User: What is the target, and where does the binder sit?

Expert: It is a PadR family transcriptional regulator from Bacteroidota, possibly just one domain of it. The site combines a largely hydrophobic helical surface, edged with charged residues, with nearby loops and a bit of strand.

User: The target sequence is: MRRTFLGEFEELVLLTVAILGKNAYAVTVTQELENKTGRLVGFSSVHTTLQRLEEKSYLTSVMGGATAEHGGRRKRFFVVTALGQKH

The starting binder, a nanobody, is: EVQLVESGGGLVQAGGFLRLSCELRGSTFSRSITAWFRQAPGKEREFVAGMGSLTLYGEFVKGRFTISRDNAKSTVYLQMSSLKPEDTAIYFCARIELSSSSPPPGALLYWGRGTQVTVSS

Structure prediction before any mutation:
Amino acid sequence: MRRTFLGEFEELVLLTVAILGKNAYAVTVTQELENKTGRLVGFSSVHTTLQRLEEKSYLTSVMGGATAEHGGRRKRFFVVTALGQKH
Amino acid sequence: EVQLVESGGGLVQAGGFLRLSCELRGSTFSRSITAWFRQAPGKEREFVAGMGSLTLYGEFVKGRFTISRDNAKSTVYLQMSSLKPEDTAIYFCARIELSSSSPPPGALLYWGRGTQVTVSS
Repeated sequence: MRRTFLGEFEELVLLTVAILGKNAYAVTVTQELENKTGRLVGFSSVHTTLQRLEEKSYLTSVMGGATAEHGGRRKRFFVVTALGQKH
Repeated sequence: EVQLVESGGGLVQAGGFLRLSCELRGSTFSRSITAWFRQAPGKEREFVAGMGSLTLYGEFVKGRFTISRDNAKSTVYLQMSSLKPEDTAIYFCARIELSSSSPPPGALLYWGRGTQVTVSS
């Protein structure tokens, strides 16, 4: 049985995704972390961390939340993986 | 099986206090994140407080609530003070637990059944 550890920032990002529920994407996660911690965390650091958590299978993502009227850019929404969602 | 068992809810008058408890049962893990959420009728679930390596609070808390934990008892607490009628809600304990022992690996989000907090004026 293998143990898994998260760094402090990875834990914060993962918790923030859970806080935001259906509305977690890189911009909202960054904003929420800065609001809750009072620290500047930077979009690129959050984006990289979200990708790493997804690579580790602690998050999954889906595309959504954009239309052609908004410049065609879709948002990548993150959720805690399906294995971790009960109720 | 992992279970979260909440307790400590009830009816209190405005200005009063309660301590909610969330006991984790049936788990072995290296690290976990525990949080409290609340939901009033007809409203979306709202983040109250969370704890991992650091502690976070919802903006409405404004110093009135304190989250803490006792690792020996596998229990996380929410100390609530200066309670207001708008704090009336079902309070849910939630836990993010990392699983590395089962394919596929992943993070598990568990919810308790909730405990009712009712604050009367």

How should I read the comparisons?

Expert: All structures and outcomes here are computed predictions, not measurements. Numbering is sequential along each chain, without an antibody scheme. Changes are always in the binder, and each mutant is compared with the template, the best design so far.

User: What is predicted for glycine 50 to aspartate, glycine 52 to serine and leucine 98 to isoleucine?

Expert: Decline, and a large one. No reliable pose emerges. In the template, the two CDR2 glycines graze target Leu15 and Glu11, while Leu98 in CDR3 packs against target Leu6 and Tyr58. Added side chains may crowd the helix, but no single change can be blamed.

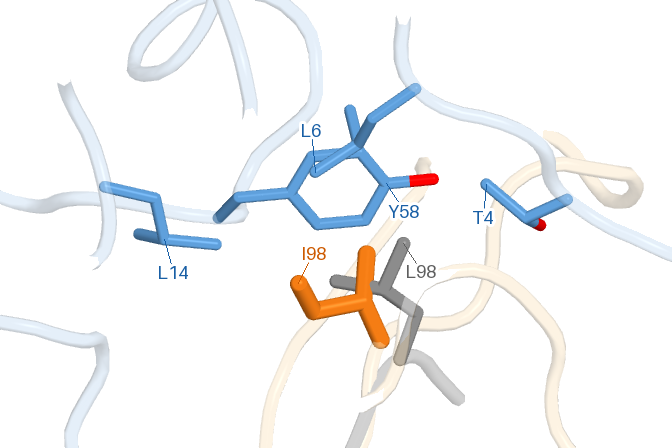
Leucine 98 to isoleucine near target Leu6 and Tyr58, with the old side chain gray, the new one orange and target residues blue. The close-ups each come from a single predicted structure, whose polar contacts are dashed; the text counts only contacts that most of the models share.

User: Would ordering isoleucine 33 to valine, proline 104 to leucine and leucine 109 to aspartate give me a better binder?

Expert: No, a far worse one is predicted, with no dependable placement. Ile33 in CDR1 rests on target Glu11, Leu14 and Leu15, and valine may cover less of them. In CDR3, Pro104 has no steady contact, while Leu109 makes a backbone hydrogen bond with target Gly84.

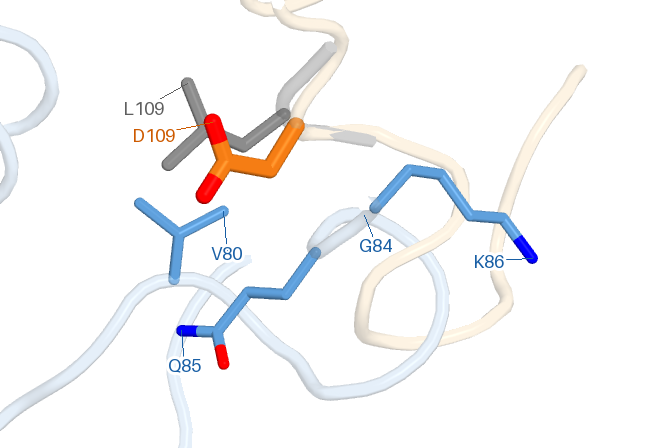
Leucine 109 to aspartate near target Val80 and Gly84.

User: Do isoleucine 33 to tyrosine and serine 100 to threonine favour or disfavour binding?

Expert: They are predicted to disfavour it, and the pose becomes uncertain. Tyrosine may be too bulky for the place Ile33 fills against target Leu14 and Leu15. However, Ser100 in CDR3, which touches target Thr4, also gains a branch.

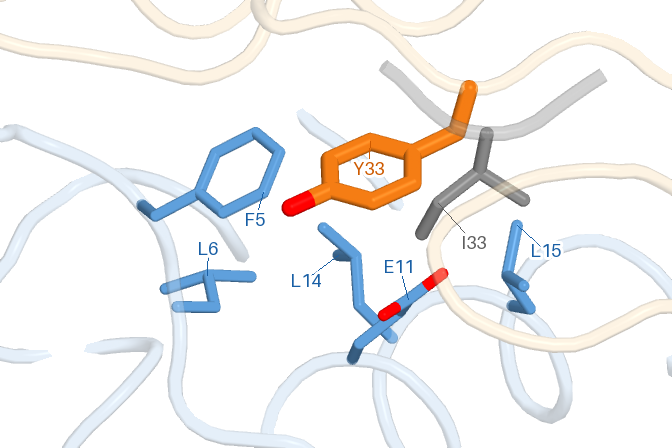
Isoleucine 33 to tyrosine near target Glu11, Leu14 and Leu15.

User: Do leucine 98 to methionine and glycine 106 to alanine weaken or strengthen the grip?

Expert: Neither, the predicted grip is essentially unchanged. Methionine, flexible and similarly hydrophobic, keeps leucine's packing against target Leu6 and Tyr58. Alanine, like the glycine, only brushes target Ser57, Tyr58 and Thr81. The starting design remains the template.

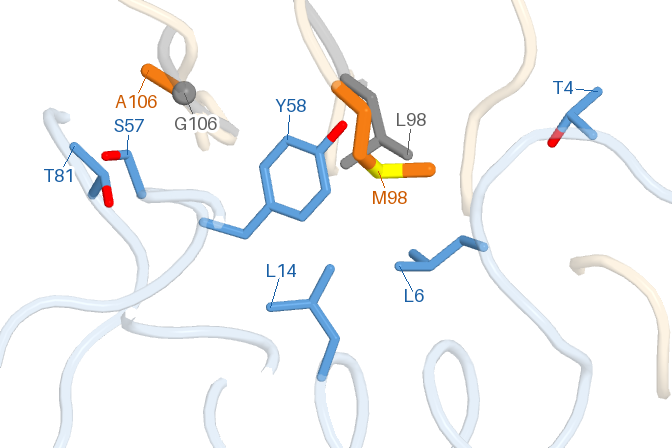
Leucine 98 to methionine and glycine 106 to alanine near target Leu6, Tyr58 and Thr81.

User: Sum up the effect of glycine 58 to threonine, leucine 108 to isoleucine and leucine 109 to tyrosine.

Expert: A steep predicted decline, without a trustworthy pose. Binder Gly58 in CDR2 hardly reaches target Lys36, whereas Leu108 packs against target Leu83 and Leu109 bonds to the Gly84 backbone. Reshaping both leucines may unsettle this end of CDR3.

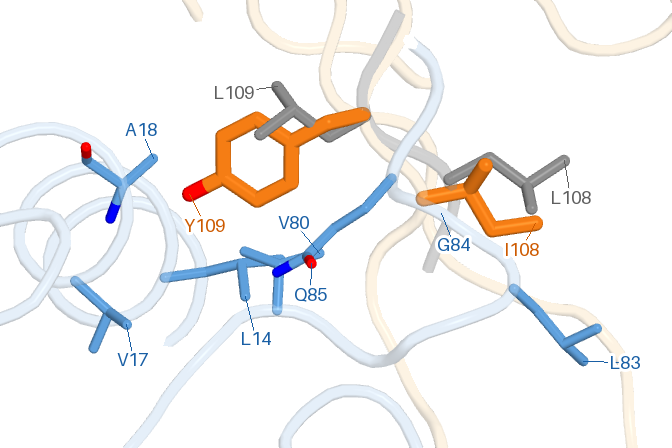
Leucine 108 to isoleucine and leucine 109 to tyrosine near target Leu83 and Gly84.

User: Would serine 101 to lysine, leucine 109 to isoleucine and tyrosine 110 to tryptophan give me a better binder?

Expert: No, a worse one is expected, and its position is unresolved. Ser101 has no lasting contact, but Leu109 pairs with target Gly84 and Tyr110 lies against target Lys86. Branching next to the bonded backbone, or a larger ring, could disturb that arrangement.

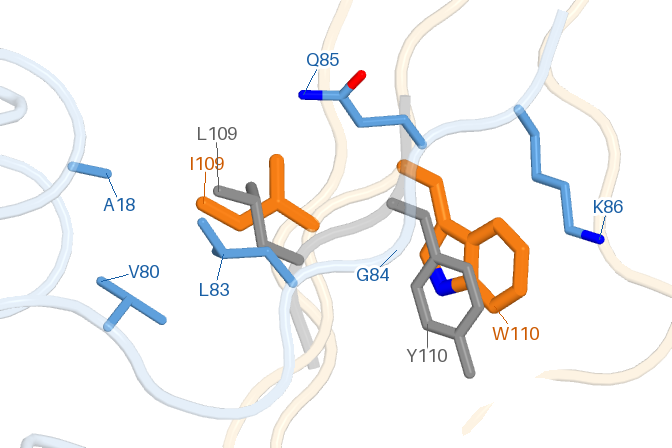
Leucine 109 to isoleucine and tyrosine 110 to tryptophan near target Gly84 and Lys86.

User: Comment on how serine 30 to proline and serine 101 to lysine affect binding.

Expert: They neither favour nor disfavour it in the prediction. Neither position, in CDR1 or CDR3, touches the target steadily before or after. Since Lys101 is tolerated here, the previous decline more likely comes from positions 109 and 110.

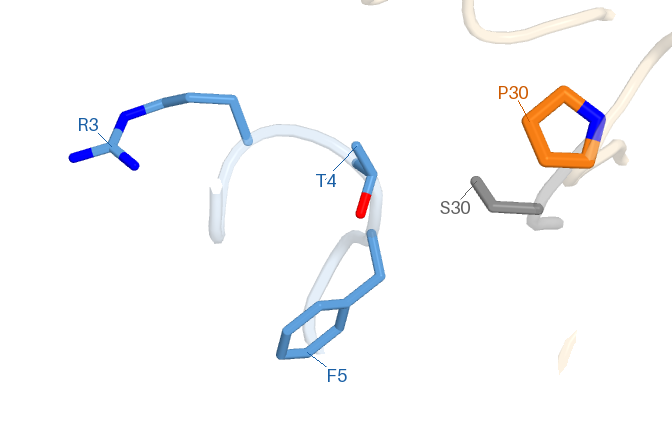
Serine 30 to proline near target Arg3, Thr4 and Phe5.

User: Is the grip weaker or stronger with isoleucine 96 to lysine and serine 100 to proline?

Expert: Much weaker, as modelled, with no settled pose. Ile96 in CDR3 packs against target Leu14, so lysine would bring charge to a greasy surface. Proline could also bend the loop where Ser100 meets target Thr4.

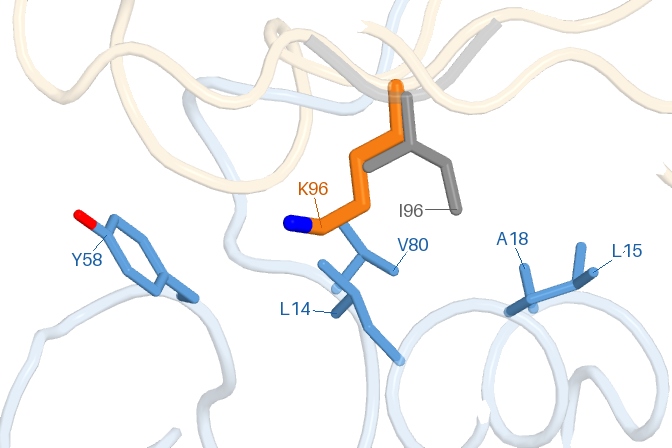
Isoleucine 96 to lysine near target Leu14, Leu15 and Val80.

User: What is the binding consequence of glycine 58 to serine and proline 104 to asparagine?

Expert: None, to judge by the prediction. Serine skims target Lys36 as glycine does, and position 104 still makes no steady contact. Both seem peripheral enough to accept small polar residues.

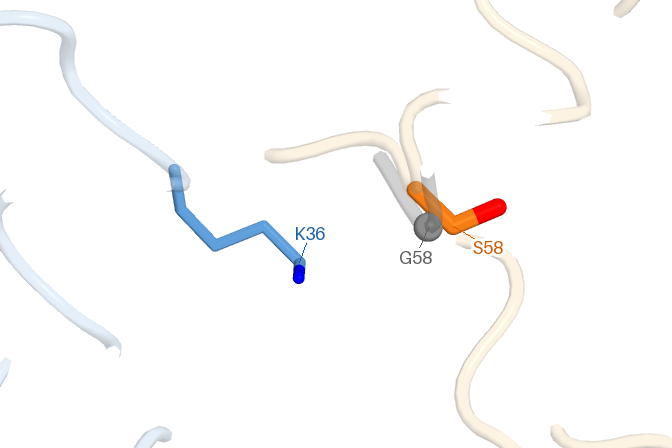
Glycine 58 to serine near target Lys36.

User: Would alanine 35 to arginine with glycine 50 to tyrosine improve on the template?

Expert: No, the computed result is far worse, with no credible placement. Ala35 in CDR1 and Gly50 both lightly touch target Leu15. Their smallness probably leaves room for the helix, which two large side chains would take away.

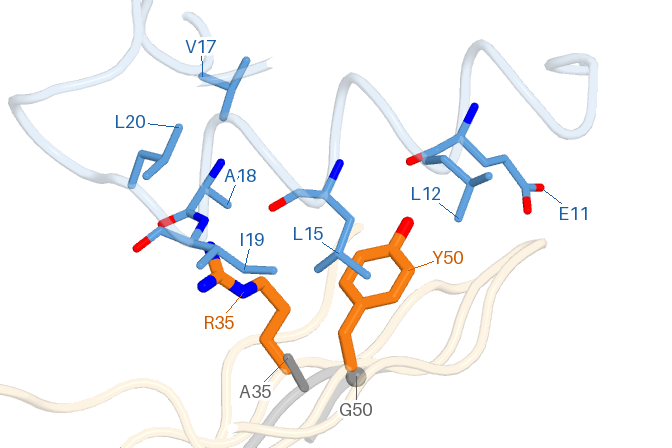
Alanine 35 to arginine and glycine 50 to tyrosine near target Leu15 and Ile19.

User: Do leucine 108 to isoleucine and leucine 109 to tyrosine, by themselves, favour or disfavour binding?

Expert: They strongly disfavour predicted binding. The pose, including the contacts with target Leu83 and Gly84, is again in doubt. This pair therefore suffices for a large decline without threonine at binder position 58, though the two changes remain unseparated.

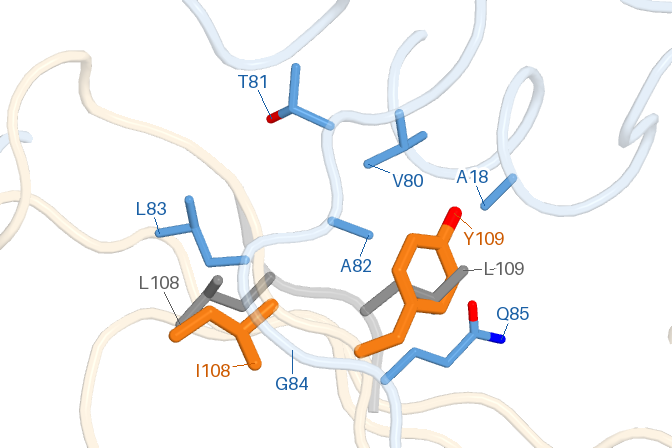
Leucine 108 to isoleucine and leucine 109 to tyrosine near target Val80, Leu83 and Gly84.

User: What happens to the grip with serine 30 to aspartate and leucine 109 to arginine?

Expert: It is predicted to weaken, with no clear pose. Ser30 lacks steady contacts and tolerates proline, so suspicion falls on Leu109. Every mutant replacing it so far fares worse, perhaps because leucine helps position the backbone that bonds to target Gly84, but it never changes alone.

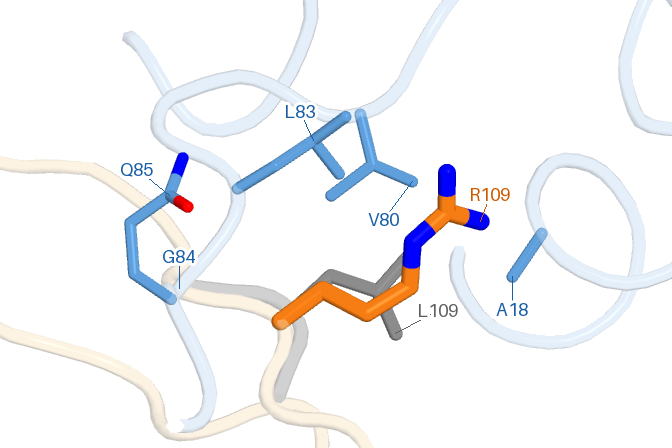
Leucine 109 to arginine near target Val80 and Gly84.

User: Give a brief verdict on leucine 56 to phenylalanine, tyrosine 57 to serine and leucine 98 to asparagine.

Expert: A large predicted decline, leaving the placement uncertain. In CDR2, Leu56 packs against target Leu12, Leu15 and Lys36, which Tyr57 just grazes. Phenylalanine may fit poorly there, and polar asparagine may not replace the hydrophobic contact that leucine or methionine at 98 makes with target Leu6 and Tyr58.

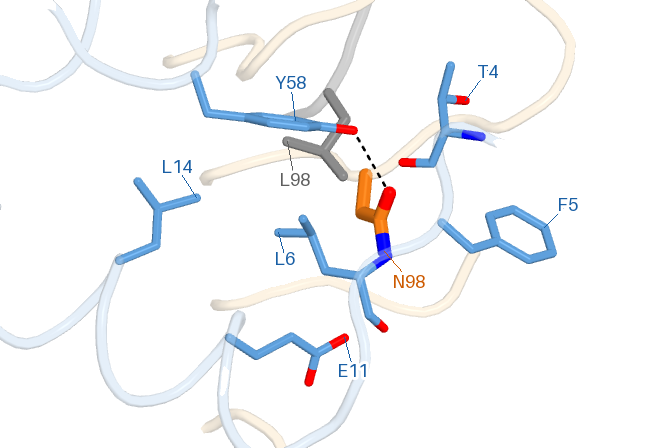
Leucine 98 to asparagine near target Leu6, Leu14 and Tyr58.

User: Would ordering serine 30 to asparagine, arginine 31 to lysine and glycine 50 to arginine get me a better binder?

Expert: No, a much worse one is expected, and no convincing pose forms. Ser30 has no contact to lose, but Arg31 in CDR1 forms a salt bridge with target Glu11 that lysine may not reproduce. This is also another enlargement of Gly50, consistent with tight space beside target Leu15.

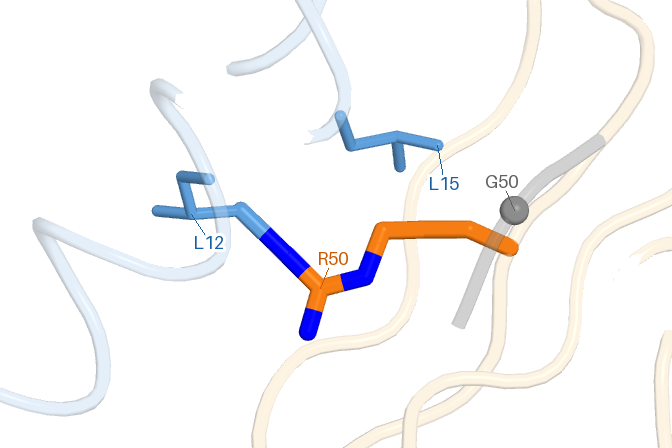
Glycine 50 to arginine near target Leu12 and Leu15.

User: Is binding favoured or disfavoured by glycine 58 to isoleucine and tyrosine 110 to arginine?

Expert: Neither, according to the prediction. Isoleucine now packs against target Lys36, and binder Ser100 picks up target Phe5, while arginine loses the tyrosine's contact with target Lys86. The gains and loss may cancel, or all be minor.

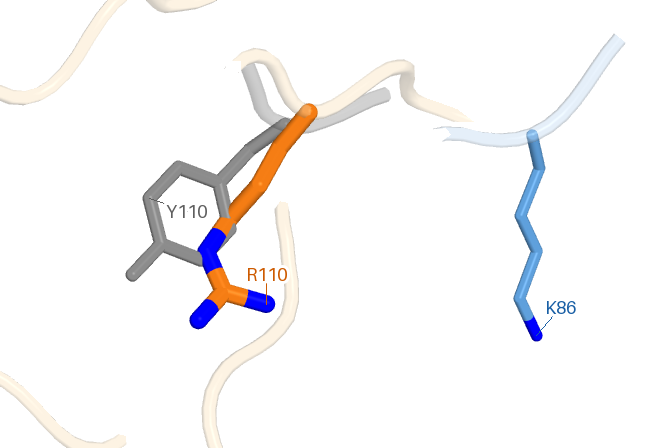
Tyrosine 110 to arginine near target Lys86.

User: Do leucine 56 to glycine, tyrosine 57 to glycine and proline 105 to isoleucine loosen or tighten the grip?

Expert: They loosen the modelled grip, and the pose is unreliable. Glycine removes the side chain covering target Leu12, Leu15 and Lys36, and two in a row may make CDR2 floppy. Tyr57 and Pro105 only brush target Lys36 and Ser57, respectively. The template is still the starting design.

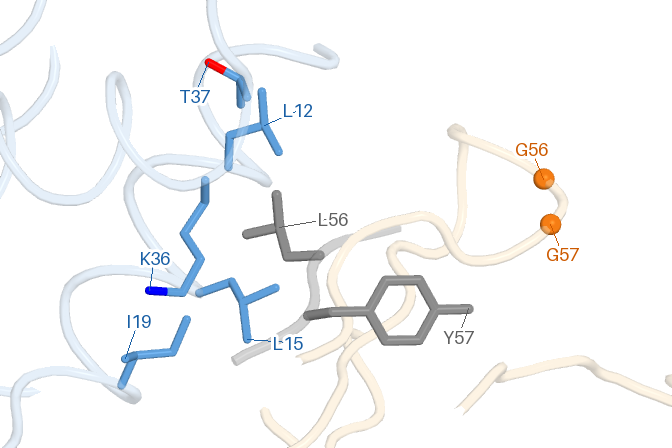
Leucine 56 and tyrosine 57 to glycine near target Leu12, Leu15 and Lys36.

User: What is predicted for serine 53 to arginine and leucine 54 to serine?

Expert: Improvement, so this mutant becomes the template. In CDR2, Ser53 packs against target Glu8 and hydrogen-bonds to Glu11. Arginine keeps that packing and the backbone bond to Glu11, adding a salt bridge with Glu11 and a hydrogen bond to the target Leu6 backbone. Ser54 gives up leucine's contact with target Leu12 but hydrogen-bonds to Glu8. Binder Leu109 also gains a backbone bond with target Ala82. A positive charge and a hydroxyl plausibly suit this acidic patch, though the credit belongs to the pair.

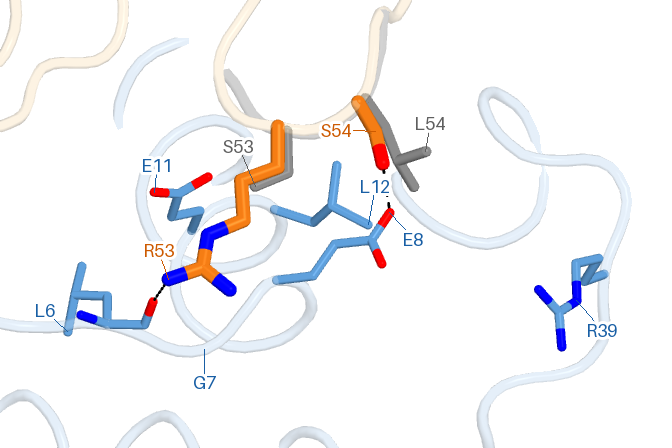
Serine 53 to arginine and leucine 54 to serine near target Leu6, Glu8 and Glu11.

User: Would threonine 34 to serine, leucine 56 to isoleucine and glutamate 97 to aspartate give me a better binder than I have now?

Expert: Yes, a better one is predicted, and all three carry forward. Positions 34 and 97 have no steady target contact either way. Ile56 keeps target Leu15 and Lys36 but drops Leu12. Binder Ile96 gains target Val80, Leu98 trades target Thr4 for Glu11, and binder Ala107 and Leu109 lose backbone bonds to target Ala82. CDR3 seems to resettle, but these contacts do not clearly explain the gain.

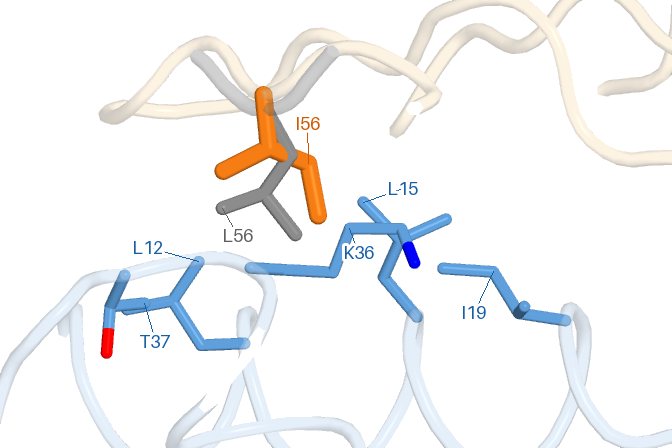
Leucine 56 to isoleucine near target Leu12, Leu15 and Lys36.

User: Which design is best overall?

Expert: That last mutant, which carries Ser34, Arg53, Ser54, Ile56 and Asp97. It is predicted to be far better than the start, with moderate confidence in its interface.

Its sequence is: EVQLVESGGGLVQAGGFLRLSCELRGSTFSRSISAWFRQAPGKEREFVAGMGRSTIYGEFVKGRFTISRDNAKSTVYLQMSSLKPEDTAIYFCARIDLSSSSPPPGALLYWGRGTQVTVSS

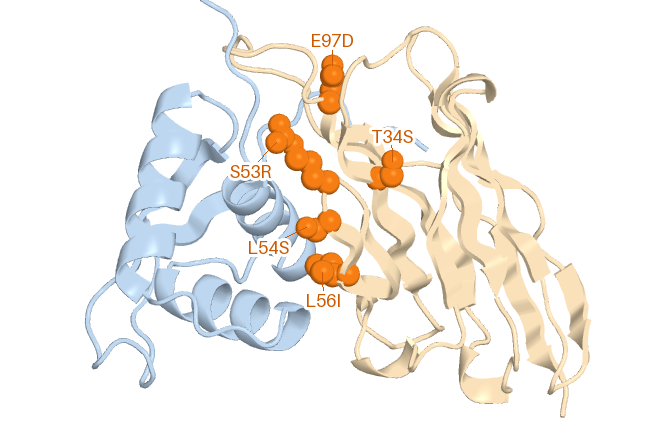
The final complex, with the target pale blue, the binder pale orange and side chains that differ from the start as orange spheres.

User: What does this target want from a binder?

Expert: The predictions favour polar partners for target Glu8 and Glu11, supplied by binder Arg53 and Ser54, beside hydrophobic packing. Binder Ile33, Ile56 and Ile96 cover target Leu14 and Leu15, framework Phe37 and Phe47 meet target Ile19, and leucine or methionine at 98 suits target Leu6 and Tyr58. Binder Leu108 and Leu109 lie along target Thr81 and Val80, with backbone bonds from binder Gly106 and Leu108 securing that stretch. Binder positions 30, 58, 101 and 104 tolerate some variation.

The predictions argue against enlarging binder Ala35 or Gly50, putting charged or polar residues at 96 or 98, stripping the side chain from 56, and replacing the leucines at 108 and 109. Each warning is an inference from mutants carrying several changes.